# Fitting a minibinder to the loops of a cupin

The surface this binder covers, on a bacterial cupin, is a short stretch of strand and several loops. It mixes aromatic rings with small polar side chains and charges of both signs. The binder is a helical miniprotein of 63 residues.

Target sequence: MEVSTLLIKELPPYPNARLPVLVYAQAEPDKPDFASLFRRNGFEGIWTNGIYSFHHFHATAHEALGCISGWAQILLGGPEGTLINVRKGDALLLPAGVAHKVVKASDDFRIVGAYPPGQSPDLQRGEGDITRIKQSISKLPLPRTDPVTGTQGAVHTHWHN

Starting binder: NIPNYDFKAMTVPEMKKVAVEWVDLAFSSEEERKDLKALVKKMDQHQAILFLRWLEKEIRAMQ

Computed backbone of the complex, before any changes:
Amino acid sequence: MEVSTLLIKELPPYPNARLPVLVYAQAEPDKPDFASLFRRNGFEGIWTNGIYSFHHFHATAHEALGCISGWAQILLGGPEGTLINVRKGDALLLPAGVAHKVVKASDDFRIVGAYPPGQSPDLQRGEGDITRIKQSISKLPLPRTDPVTGTQGAVHTHWHN
Amino acid sequence: NIPNYDFKAMTVPEMKKVAVEWVDLAFSSEEERKDLKALVKKMDQHQAILFLRWLEKEIRAMQ
């Protein structure tokens, strides 16, 4: 497993984040079960679906994502943002505020999402008051555990107050 | 105007039917509508409630 960081700077109307996006390449390469993995590592609100095809972000929760089938191209940060490729076995940790959308995906693309305890996502498209949104994001606790490795990992190395 | 539903009192199929209808109200792009309806098809109860509450806010803001 290789972990990369991507800093996605503010691009109004999208706040994006001071914390880096964490990309866990091949976190579970064979028969991934990110729902069980995220739950074991204390993440909650678990779902399995695709990703919206419009730019959106969550102001009220950080988001762990784990690809369990197929592949997708995901655009981070807004229209002039950063394009990443995600395939079965890959995971992401998105800081609250990071805009994302699917650009292209395989027909069998499926991804698991989960959130730190006590955090429930809203759905923002950048039409709100960015100053109030950034204030709300700044108050979110950092997760105590890494979604992939648990008590020690990339989130502890890269996410700081 | 759209009805005031109590989403917690609805079945998942009922919520999905409303979500499909409201996607057509909230979005004008056929590509966006199609993609959203595909996601609605796969939603569980929690996802459907969250999505419908957001759609309701968007549609009422258009009025």

All the structures here, and every gain or loss in binding, come from computation rather than experiment. Each mutant carries one change to the binder and is compared with the template, meaning the best design so far.

## 1. M43I

Binder M43 sits in a loop and only grazes target N49 and Y52. True or false: the M43I mutant is predicted to bind less tightly than the template does.

Result: True, much less tightly. The mutant has no reliable bound pose. Such light contacts hardly explain the loss, though isoleucine branches close to the backbone and may distort the loop.

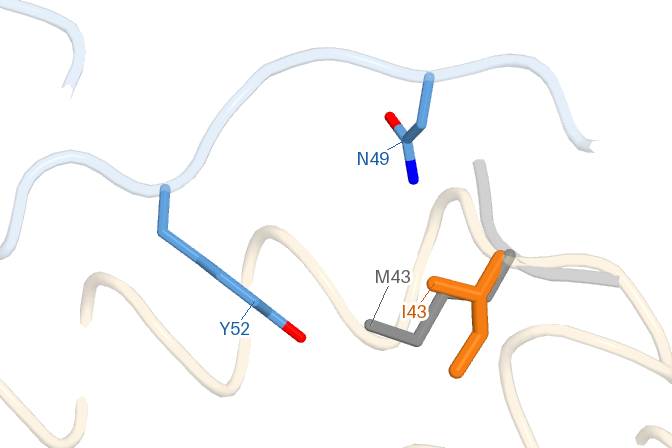
M43I beside target N49 and Y52, with the old side chain gray, the new one orange and target residues blue. Throughout, dashed lines are the polar contacts of just the one model drawn; the description keeps to bonds found in a majority of the models.

## 2. D35A

In the binder's second helix, D35 rests against target S53 and hydrogen bonds to it. Is predicted binding tighter or looser after D35A?

Result: Neither, really. Alanine makes no consistent contact with the target, which suggests the hydrogen bond adds little. The template stays.

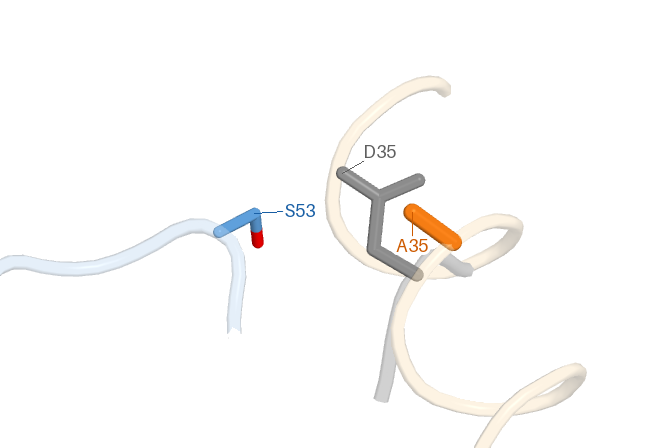
D35A, shown with target S53.

## 3. L36R

Next along the helix, binder L36 lies against the rings of target Y52 and F54. What is the predicted effect of L36R on binding?

Result: Negative, and strongly so. No convincing complex emerges. Arginine is long and positively charged, and probably fits poorly where the compact leucine meets these rings.

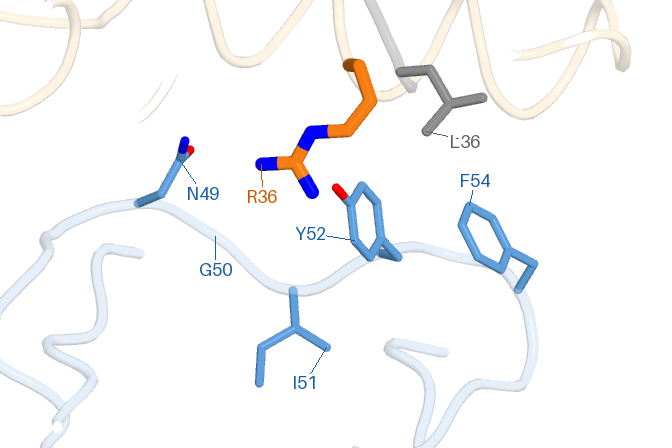
L36R with target residues N49 through Y52, and F54.

## 4. L36F

L36F puts an aromatic ring in place of the same leucine, next to target Y52 and F54. Does it improve modelled binding, or is it a liability?

Result: It's a serious liability. Again the binder cannot be placed with confidence. Being hydrophobic is apparently not enough here, and the ring may simply be too bulky.

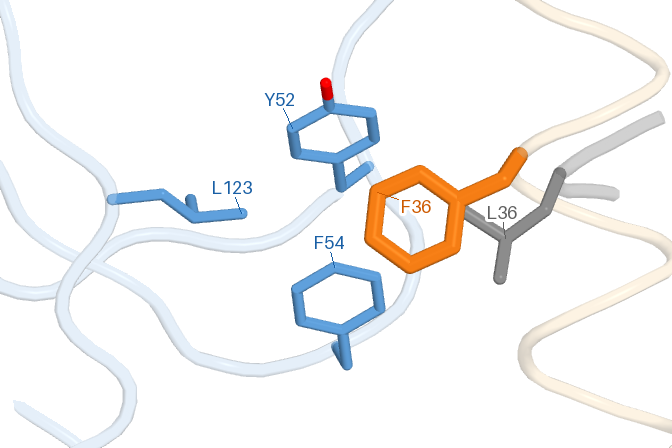
L36F near target Y52, F54 and L123.

## 5. Q47V

Binder Q47, in the third helix, leans on target W47. True or false: the Q47V mutant is expected to bind less tightly than the template.

Result: True, it is expected to bind less tightly. Its pose is uncertain. Valine is shorter, has no side-chain hydrogen bonding groups and is less at home in a helix, any of which could matter.

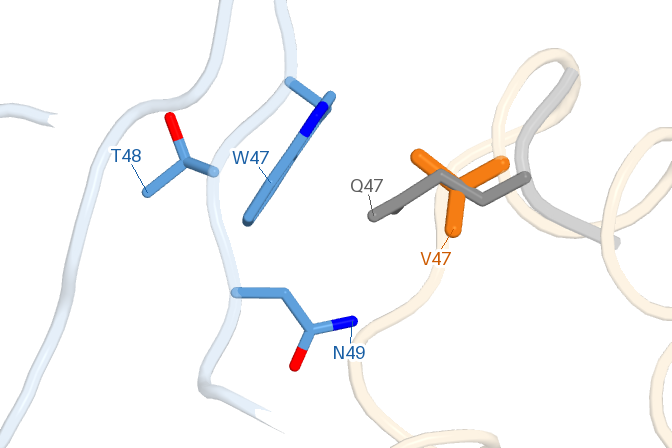
Q47V alongside target W47, T48 and N49.

## 6. F51Y

Binder F51, also in the third helix, contacts target Y52. F51Y adds just a hydroxyl group. Is computed binding tighter or looser?

Result: Far looser. There is no dependable pose to inspect. The hydroxyl may crowd its neighbors, or become buried without a hydrogen bonding partner.

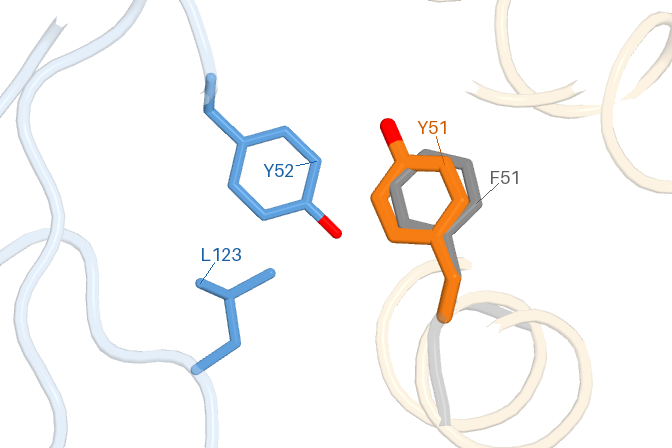
F51Y laid onto the template's pose, with target Y52 and L123.

## 7. L39H

In the second helix, binder L39 touches target G50 and Y52, while its backbone hydrogen bonds to target N49. What does L39H do to predicted binding?

Result: Neutral. Histidine keeps those contacts and also rests against target N49. Elsewhere, binder D35 gains a hydrogen bond to the backbone of target S53, binder Q47 gains one to target N49, and binder F27 moves from target F54 to R125. These adjustments seem to bring no net benefit, and the change is not kept.

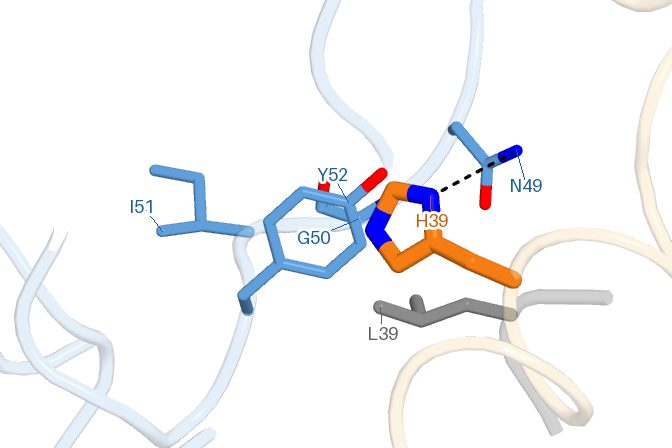
L39H beside target N49, G50, I51 and Y52.

## 8. F51A

F51A removes the binder ring that meets target Y52. Does it improve predicted binding, or is it a liability?

Result: Neither; it's neutral. Alanine only just reaches target Y52. Taken with F51Y, this suggests that the position tolerates empty space much better than an added hydroxyl. The starting design remains the template.

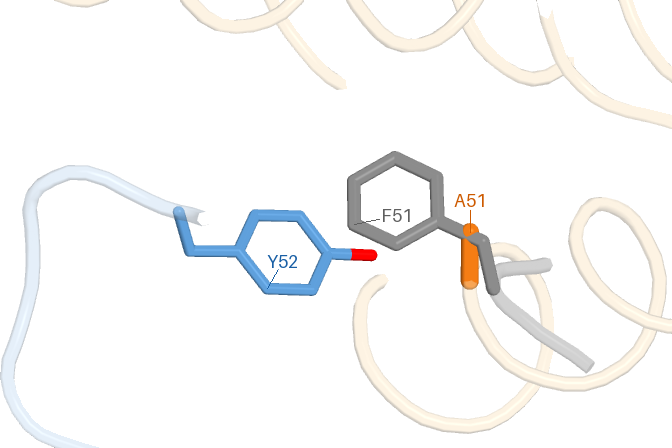
F51A, shown with target Y52.

## 9. D44N

Binder D44, in the loop before the third helix, brushes target I46. True or false: the D44N mutant is modelled as binding less tightly than the template.

Result: False; it is modelled as binding more tightly, and becomes the template. Asparagine only skims target I46 and W47, but binder H46 gains a hydrogen bond to target S120, and binder L50 now meets target L123. Removing the charge may let this region settle closer, making the benefit indirect.

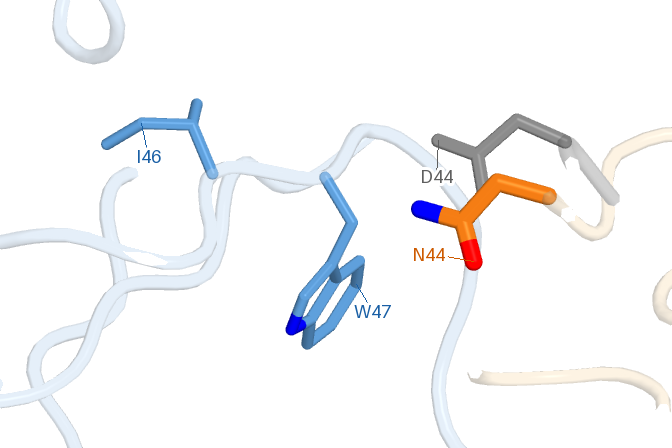
D44N next to target I46 and W47.

## 10. L39D

L39D puts a short acidic side chain in place of the leucine that touches target G50 and Y52 and bonds through its backbone to target N49. Is binding expected to be tighter or looser?

Result: Much tighter. The pose shifts, and aspartate hydrogen bonds to both the backbone and side chain of target S53 while lying against S53 and F54. A carboxylate suits such a pairing of backbone NH and hydroxyl, and plausibly anchors the new arrangement.

Binder K42 trades its packing against target N49 for a hydrogen bond from its own backbone. Binder N44 now touches target N49 and bonds to the backbone of target T48. Binder F27 loses target F54, and binder H46 loses its bond to target S120. This mutant, carrying D44N and L39D, is the new template.

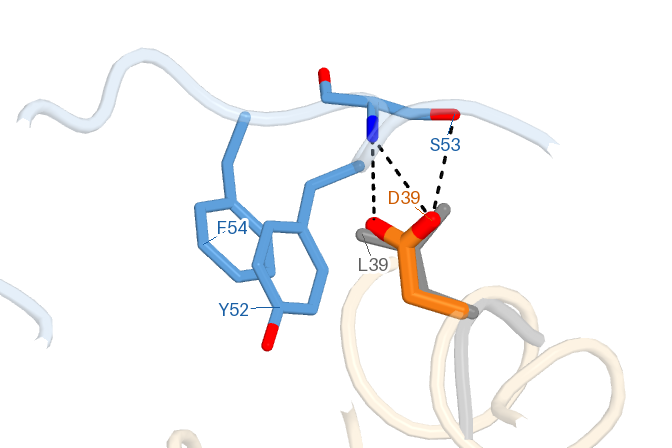
L39D with target Y52, S53 and F54, the old binder laid onto the new pose.

## 11. F27I

Binder F27, a loop residue, now makes only glancing contact with target R125. How does F27I affect computed binding?

Result: Positive. Isoleucine touches target R125 just as lightly, so the contacts don't explain the gain. F27I joins D44N and L39D in the template.

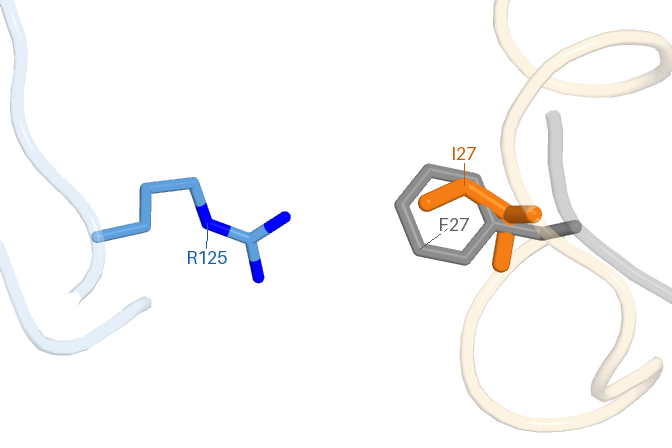
F27I near target R125.

## 12. H46F

In the third helix, binder H46 nestles against target W47, Y115 and P121, with a hydrogen bond to Y115. Is H46F predicted to improve binding, or to be a liability?

Result: Neither; it's neutral. Phenylalanine keeps the same neighbors but loses the hydrogen bond, so a flat ring may be what counts. Histidine stays.

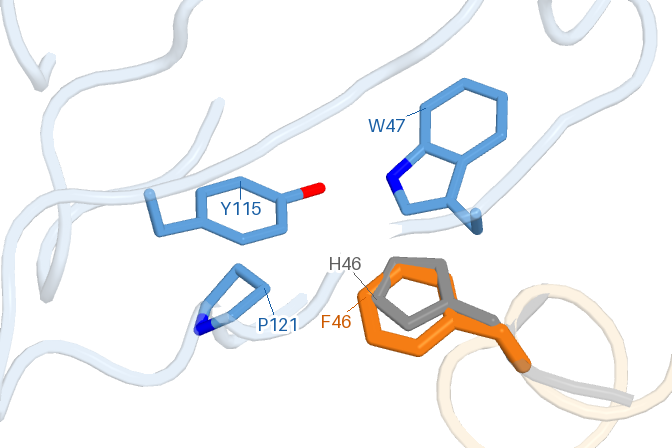
H46F among target W47, Y115 and P121.

## 13. L36E

In the current pose, binder L36 contacts target F54. True or false: the L36E mutant is predicted to bind less tightly than the template.

Result: False; predicted binding is roughly equal. Glutamate forms a salt bridge with target R125 while binder E32 loses its own, and binder L50 picks up contact with target L123. One bridge probably just replaces the other, and leucine stays. Glutamate's charge may suit this spot better than arginine or phenylalanine does, although those were tried before the pose shifted.

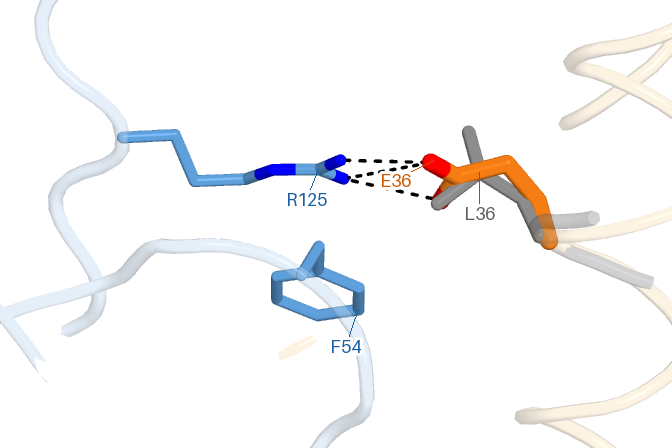
L36E with target F54 and R125.

## 14. W54Y

Binder W54, in the third helix, lies across target L123, R125 and E127 and hydrogen bonds to E127. Is modelled binding tighter or looser after W54Y?

Result: Neither, really. Tyrosine preserves these contacts and adds a hydrogen bond to target R125. Either aromatic with a polar group seems able to serve, and the template keeps tryptophan.

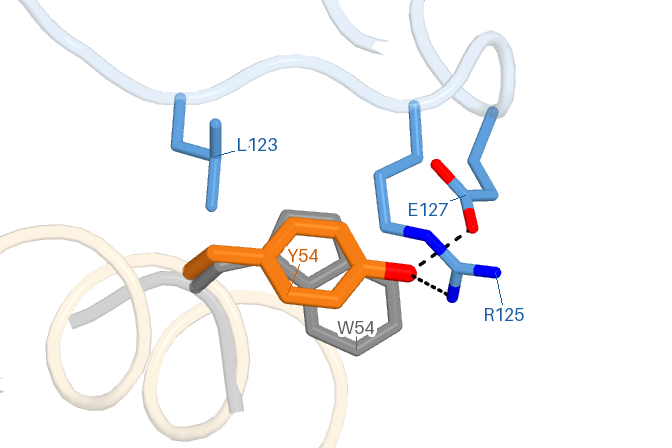
W54Y beside target L123, R125 and E127.

## 15. I27R

Back in the loop, binder I27 sits at the fringe of target R125. What is the expected effect of I27R on binding?

Result: Neutral. The new arginine forms a salt bridge with target E127 but also approaches the positive charge of target R125. Attraction and repulsion may cancel. Isoleucine stays.

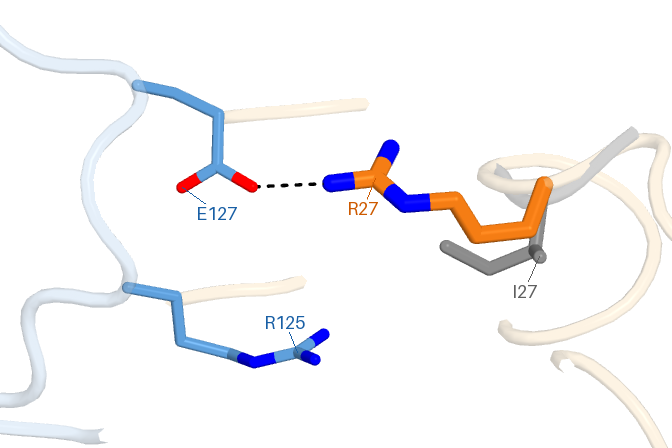
I27R, shown with target R125 and E127.

## 16. L50R

Binder L50, in the third helix, presses against target P121. Does L50R improve computed binding, or is it a liability?

Result: It's a major liability. The mutant yields no trustworthy pose. A likely reason is that a long, charged side chain cannot be accommodated where leucine meets the nonpolar proline ring.

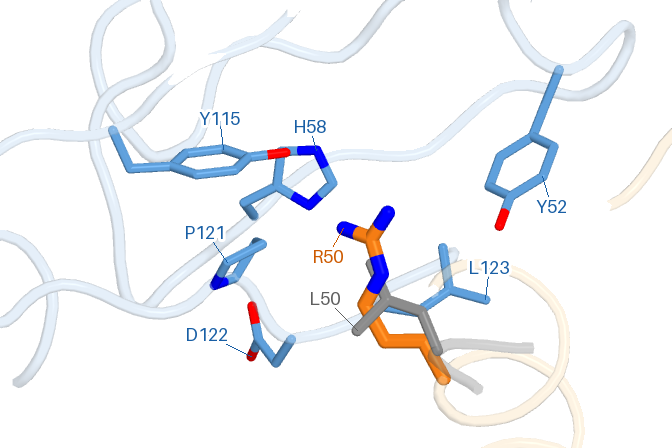
L50R amid target Y52, H58, Y115 and P121 through L123.

## The overall best design

The best design carries F27I, L39D and D44N, and its predicted binding is far better than that of the start. Its interface is modelled with confidence.

Final binder: NIPNYDFKAMTVPEMKKVAVEWVDLAISSEEERKDLKADVKKMNQHQAILFLRWLEKEIRAMQ

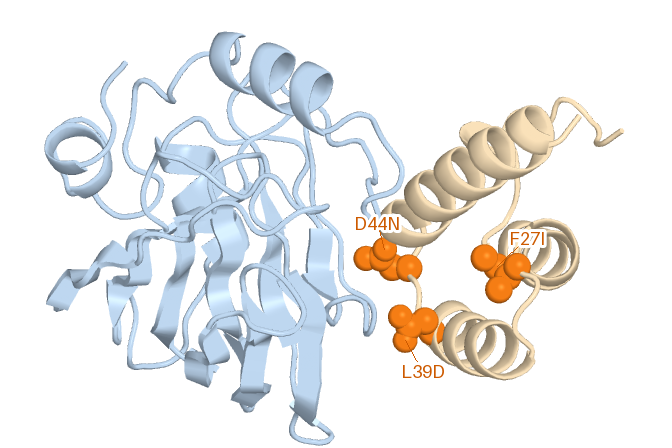
The whole final complex, with the target pale blue, the binder pale orange and side chains that differ from the start as orange spheres.

## What this target wants from a binder

Along target T48 to S53, the predictions favor polar partners. Aspartate at binder position 39, bonded to target S53, gives the largest gain. Asparagine is preferred to aspartate at binder position 44, and glutamine to valine at 47, where it ends up bonded to target N49, G50 and Y52.

Around these bonds, the predictions favor well-fitted packing: binder M43 on target Y52, binder L36 on target F54, and binder L50 on target P121. Histidine or phenylalanine serves at binder position 46, and tryptophan or tyrosine at 54. Isoleucine outranks phenylalanine at 27 for no visible reason.

The binder changes they disfavor are arginine at 36 or 50, phenylalanine at 36, tyrosine at 51, isoleucine at 43 and valine at 47, though all except L50R were tried only on the starting design. An added hydrogen bond or salt bridge is no guarantee of better predicted binding, especially when it displaces another or brings like charges together.